# A minibinder against a Phytophthora cactorum DNA ligase family protein

The starting design is a 68-residue minibinder with three strands and a helix. It sits against an ATP-dependent DNA ligase family profile domain-containing protein from Phytophthora cactorum, pairing its strands with two of the target's. All structures and binding effects here are computed, not observed in experiments.

Target sequence: MLAQLDGNGGVRLATRRLHDIPGFEAVKAALLRMFHESDMTTLTIDGELYLNGISLQTISSIVRSTSISEQVKEKLAFHVFDCFDVNDPQMNFATRYPLLRTFVRSAQSIDGGQRIRRHSL

Starting design: MRRRRRRRRYFPSLFFFLVPSDEEERYRRAEEYEEFIRRLARELGYRARIKEVWFNGDVLVIEAEFVR

Folding the sequences together gives this model.
């Protein structure tokens, strides 16, 4: 699943074959905030949606479904594992991962996000 | 048996989850989501090492390493 700015002030979620994935408006809103805070407007986020309690084999069919309910949304996880920038398509993973990390943490770094006490030491 | 060479592999994984604003409930959700990440890692043949857990407004961010 790919996430990117849609050119209309929103976020597009799509398959790697560029078929739009409907719904997930709360995920899109969170991503839009991250795009805004990071100013990484040409970045495409490569990830996968997981639903707690759903097997990996079932998840791909559900992600493409138009029938995901609001009750399922609260169990949603967006696993982000890579990114691409059309301005530097030859970037290796050692460079891409720090950008991705900054992207998902951007508002936290600026606004003093809260750490949960756990293995932080 | 065709033997694949097995190396210890670390790859970082970033997750974000939407969490409620209620402080008690968001901490409970963080525990659930850490267990979810450990289960996901096991399904992929890894053990999850949780590196950092963080709230950013309505988003919980977890950085993990998947280790074989």

In the first strand, binder L14 and F16 make backbone hydrogen bonds with target V80 and F78, and L14 rests on a hydrophobic patch formed by target Y97, L100 and V104. In the second, binder V53 and F55 pair with target I116 and Q114. Binder E52 and E63 meet target arginines, while the helix lies against target Y50, E74 and I116.

## The strands and the arginines beside them

Basically, E52Q with V59K pushes predicted binding downward, and the variant has no reliable pose. Binder E52 had salt bridges with target R105 and R115, which neutral glutamine cannot form. V59 only grazed target A30 and R33, but lysine could bring like charge near that arginine. Either mutation may be responsible.

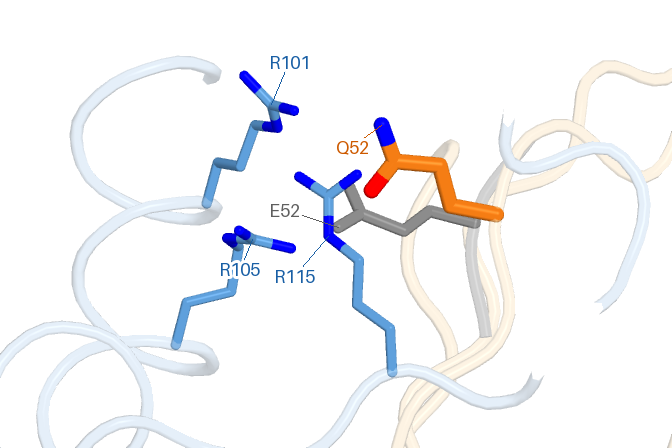
E52Q near target R101, R105 and R115, with the variant laid onto the earlier pose (old side chain gray, new one orange, target residues blue). In every panel, a dashed line is a polar contact in that particular model; the description keeps to bonds found in a majority of the models.

For binding, L18P, L40V and E63K are predicted to be harmful, again leaving the pose uncertain. Binder L18 packed against target A26 and V27, L40 against target Y50, and E63 formed a salt bridge with target R101. Proline suits strands poorly and lysine reverses the charge, so there are several plausible causes.

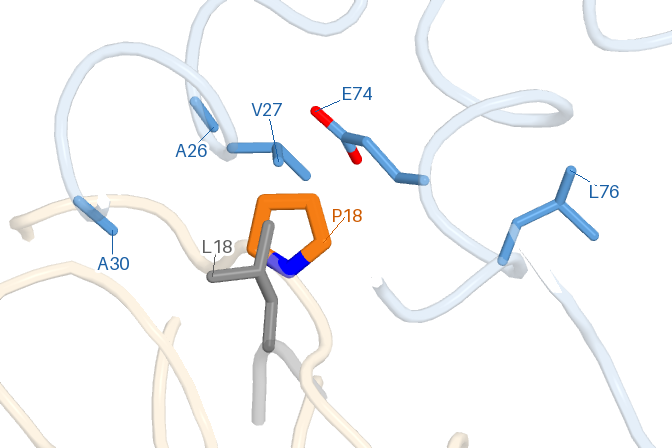
L18P near target A26, V27, A30, E74 and L76.

R4P with F55R appears to improve predicted binding, giving a new best design so far. Binder position 4 has no lasting contact either way. R55 pairs with the backbone of target G113 instead of Q114 and gives up phenylalanine's packing on target I116. The pose shifts, leaving binder F15 paired with target V80 and against L100, R101 and V104. Position 55 is the likelier cause, though it is not isolated. Both mutations carry forward.

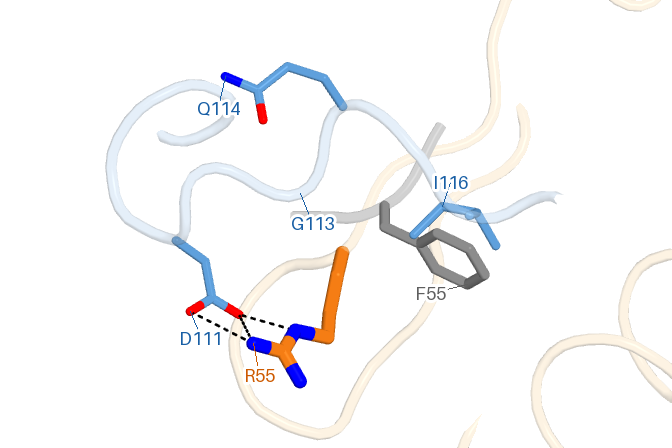
F55R near target D111, G113, Q114 and I116.

When L14I, F15L and E34Q enter the best design so far, predicted binding declines. Binder positions 14 and 34 contribute little contact before or after. L15 keeps phenylalanine's partners, although its smaller side chain may fill the patch less well. Binder V53 also loses its packing on target I116.

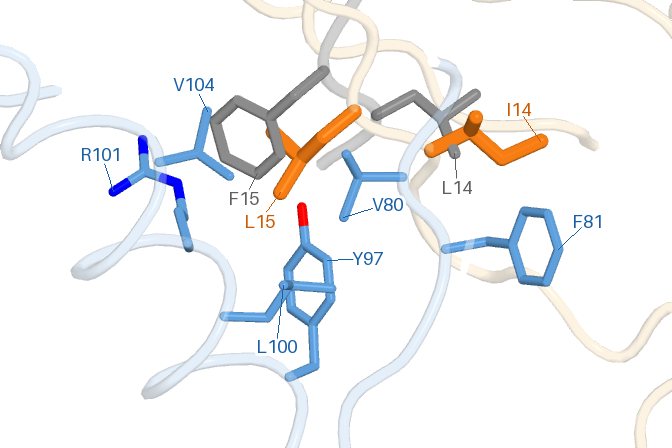
F15L and L14I near target V80, F81, Y97, L100, R101 and V104.

With F15Y, Y33S and R55H, the binder is expected to bind less tightly. Binder Y15 keeps the same contacts, and H55 pairs with target Q114 in a shifted pose. The small S33 loses tyrosine's packing on target A77 and only brushes Y50, a possible cost.

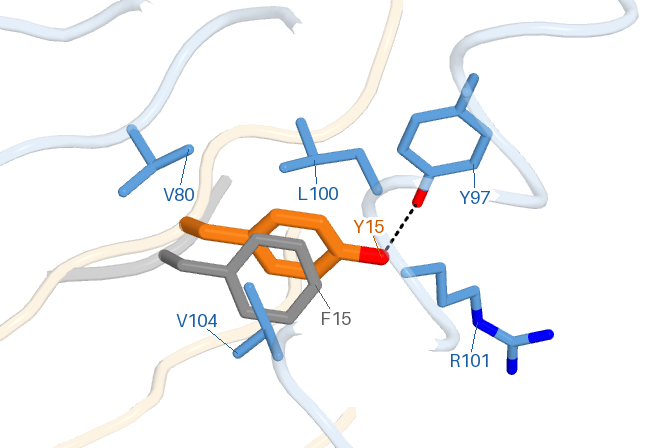
F15Y near target V80, Y97, L100, R101 and V104.

## The helix and neighbouring positions

Basically, V19R, Y33H and G57K push predicted binding far downward, with no dependable pose. Binder V19 and Y33 had packed on target A26 and A77, and the backbone of G57 hydrogen-bonded to target D111. Arginine is a poor match for a small nonpolar contact, and replacing glycine may strain the loop, but the effects cannot be separated.

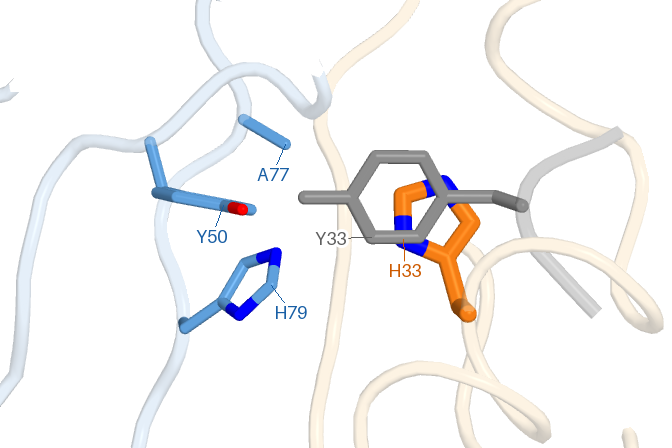
Y33H near target Y50, A77 and H79.

For binding, R29I with R39H is predicted to be harmful. Binder R29 had packed on target K75 and hydrogen-bonded to its backbone, while R39 skimmed target N52. Neither replacement keeps a steady contact, and the pose moves. Isoleucine's side chain cannot donate that hydrogen bond, which may contribute.

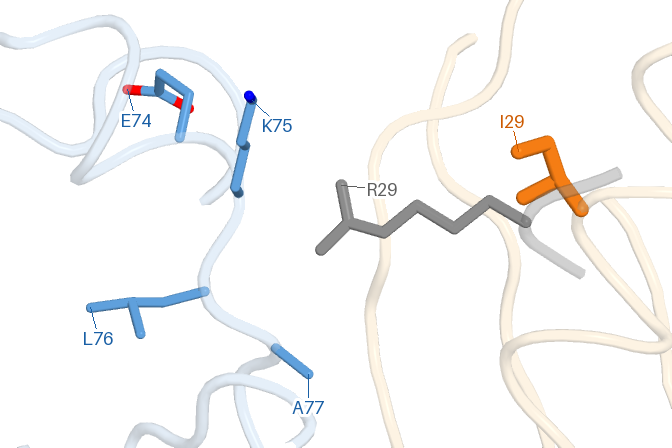
R29I near target E74, K75, L76 and A77.

Y27Q with E34F appears to impair predicted binding. The ring of binder Y27 lay across target I116, R117 and R118, whereas glutamine scarcely reaches the first two. Binder F34 gains packing on target R118 as the pose shifts, apparently too little to compensate.

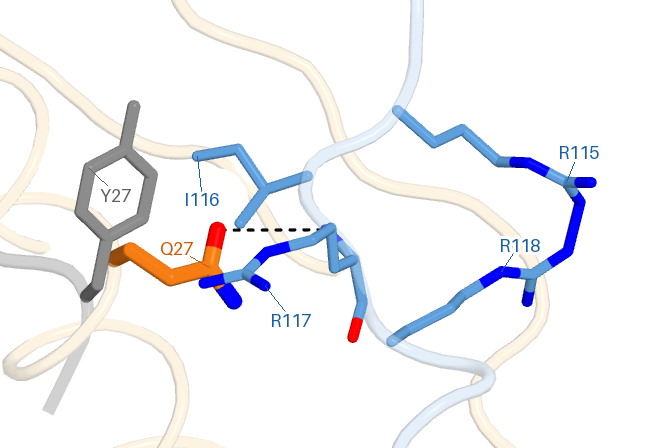
Y27Q near target R115, I116, R117 and R118.

## Strand alignment and the second strand's side chains

When R6G, F16I and R55F are introduced, predicted binding declines. Binder position 6 makes no steady contact either way. F16 had rested on target H79, but I16 packs on target M34 and pairs with F78, while F55 returns to target Q114 and I116. These pairings resemble the starting pose, so the variant may undo the earlier gain.

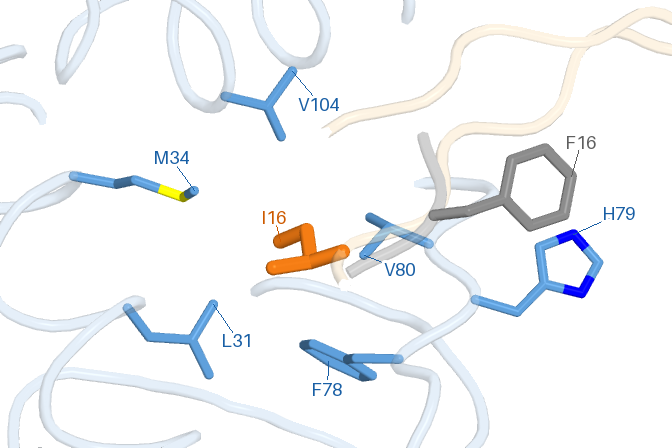
F16I near target L31, M34, F78, H79, V80 and V104.

With F15Y alone, the binder is expected to bind more tightly, and this becomes the best design so far. Binder Y15 leaves the hydrophobic patch for target F81. The strand slips by one residue, so binder F16 now pairs with target V80 and packs on L100 and R101. The benefit probably comes from this new register, meaning which residues face each other across the strands. In the earlier variant containing F15Y, tyrosine stayed in the patch.

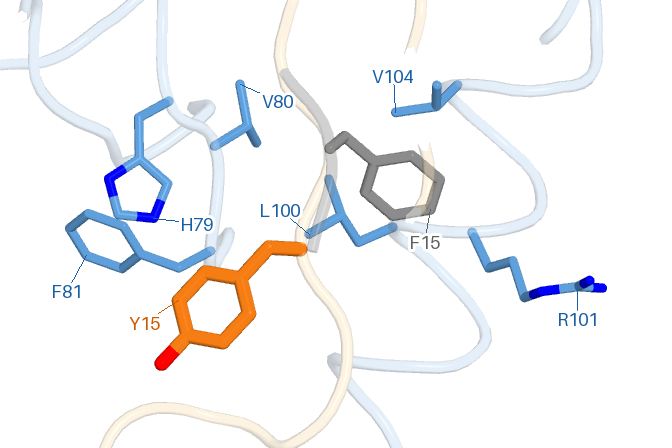
F15Y near target H79, V80, F81, L100, R101 and V104.

Basically, K51H, E52D and N56Q push predicted binding far upward, and all three join F15Y in the best design so far. Binder position 51 has no steady contact before or after. The shorter D52 preserves the salt bridges with target R105 and R115 and the hydrogen bond to Q108. Binder Q56 trades target A30 and R33 for packing on A107, and binder V59 gains target V27. This rearrangement may help, but no single mutation can be credited.

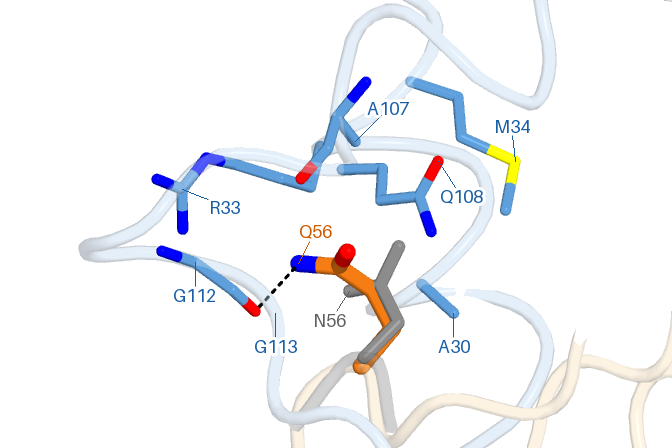
N56Q near target A30, R33, M34, A107, Q108, G112 and G113.

## The helix flank and the hydrophobic patch

For binding, R29Y is predicted to be very harmful. Binder R29 now only grazes target K75, and tyrosine makes no steady contact, so local contacts do not explain the size of the drop. The effect may be indirect, since binder Y27 loses target I116 and binder V59 loses target V27.

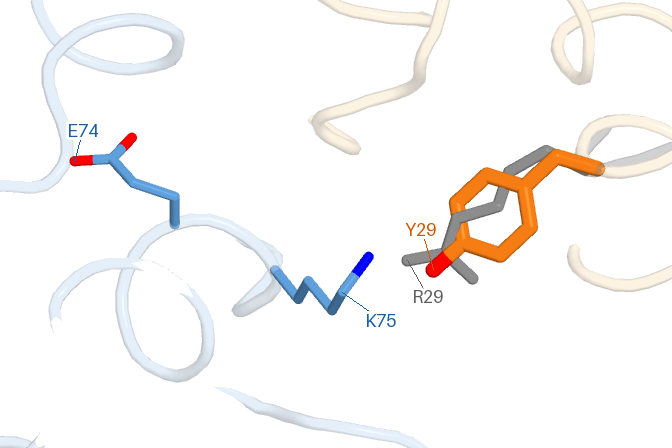
R29Y near target E74 and K75.

L14I, F16W and V53T appear to impair predicted binding greatly. Binder I14 stays on target Y97, and T53 still pairs with and packs on target I116. W16 keeps phenylalanine's contacts and also reaches target Y97, but the pose shifts and binder Y33 loses its hydrogen bond to target H79. Tryptophan may be too bulky, or threonine too polar.

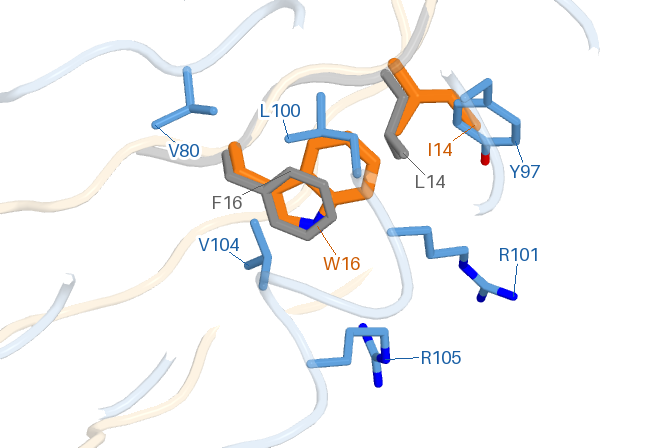
F16W and L14I near target V80, Y97, L100, R101, V104 and R105.

When R29Q and F36Y are introduced, predicted binding holds about steady, and neither is kept. Binder Q29 gives up only the faint contact with target K75. Y36 retains packing on target N52 and H79 but loses Y50. Arginine therefore seems dispensable at position 29, where a flexible polar residue may be enough.

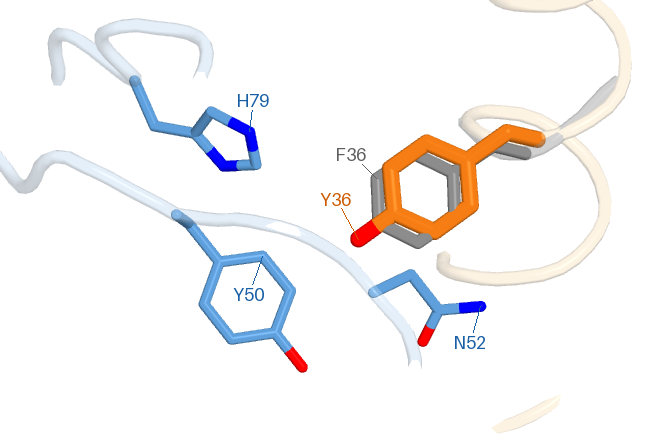
F36Y near target Y50, N52 and H79.

## The paired strand edges

With F16I, L18E and Q56N, the binder is expected to bind far less tightly. Binder L18 had packed on target L31 and paired with F78, but E18 moves out to target A26. I16 leaves the patch to take over the F78 pairing, restoring the starting register, and binder N56 returns to target R33. Burying glutamate in leucine's nonpolar site would be costly, which may drive the slip.

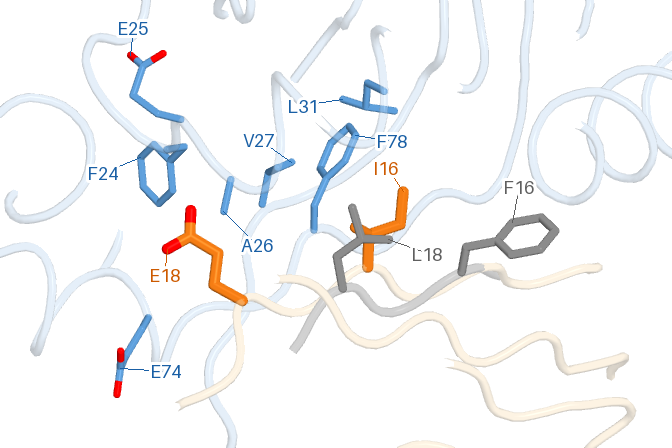
F16I and L18E near target A26, V27, L31 and F78, with the old binder laid onto the new pose.

Basically, V53Q with R55S pushes predicted binding far downward. Both binder positions keep their backbone bonds, to target I116 and Q114 respectively, and Q53 still packs on I116. The pose shifts and binder Y33 loses its hydrogen bond to target H79. Local contacts explain little, though valine may suit both the strand and its nonpolar partner better.

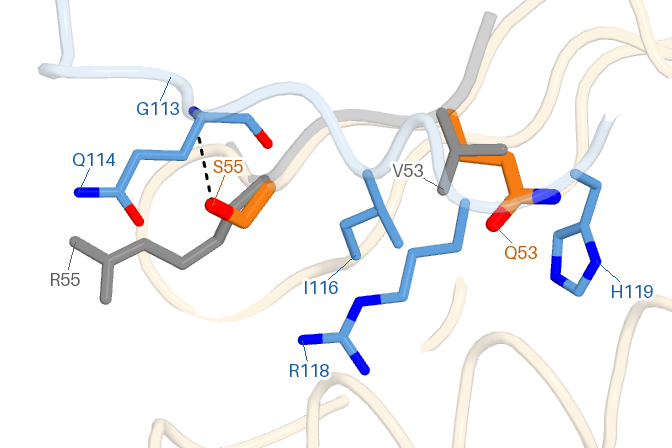
V53Q and R55S near target G113, Q114, I116, R118 and H119.

For binding, L14Y, P20W and W54H are predicted to be very harmful. Binder Y14 stays on target Y97, while W20 keeps target E74 but loses V27. The smaller H54 hydrogen-bonds to target Q108 yet gives up tryptophan's packing on V104, and binder D52 loses its salt bridge with target R105. These losses plausibly outweigh the new bond.

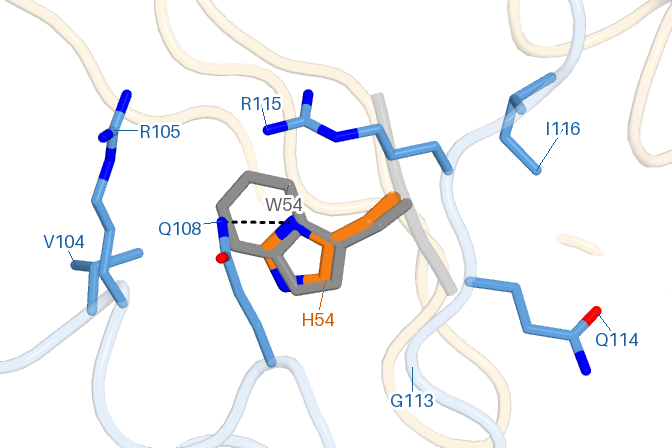
W54H near target V104, R105, Q108, R115 and I116.

## What the target wants from a binder

The best design overall carries R4P, F15Y, K51H, E52D, F55R and N56Q. It has a confidently modelled interface and is predicted to bind far better than the start.

Final design: MRRPRRRRRYFPSLYFFLVPSDEEERYRRAEEYEEFIRRLARELGYRARIHDVWRQGDVLVIEAEFVR

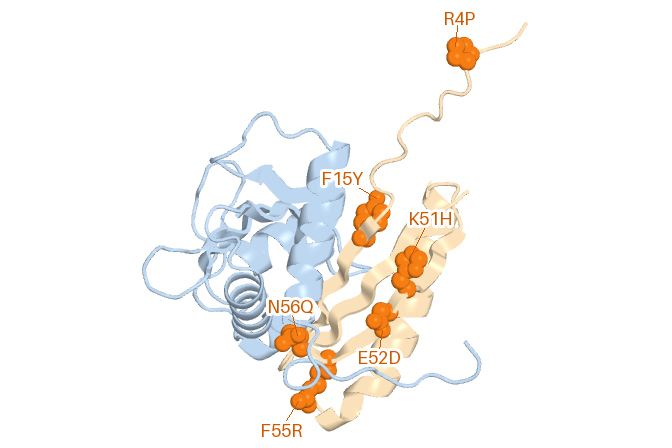
The whole final complex, with the target pale blue, the binder pale orange and side chains that differ from the start as orange spheres.

The predictions favor backbone pairing along both target strands, with binder positions 16 and 18 opposite target V80 and F78, and 53 and 55 opposite target I116 and Q114. On the first strand, they favor phenylalanine at 16 against target L100, R101 and V104, leucine at 18 against target L31, and tyrosine at 15 against target F81. Of the mutations kept, only F15Y is shown to help on its own.

On the second strand, the favored side chains are valine at 53, a large aromatic at 54 over target V104 and Q108, arginine at 55 and glutamine at 56. Acids at binder positions 52 and 63 complement target R101, R105 and R115. On the helix, binder tyrosines 27 and 33 cover target I116 and A77, and position 36 accepts either phenylalanine or tyrosine.

The clearest thing to avoid is tyrosine at binder position 29. Combined mutations also argue, less directly, against removing the acids, resizing F16, putting proline or charge at 18, making 53 polar, or shrinking the aromatics at 27, 33 and 54.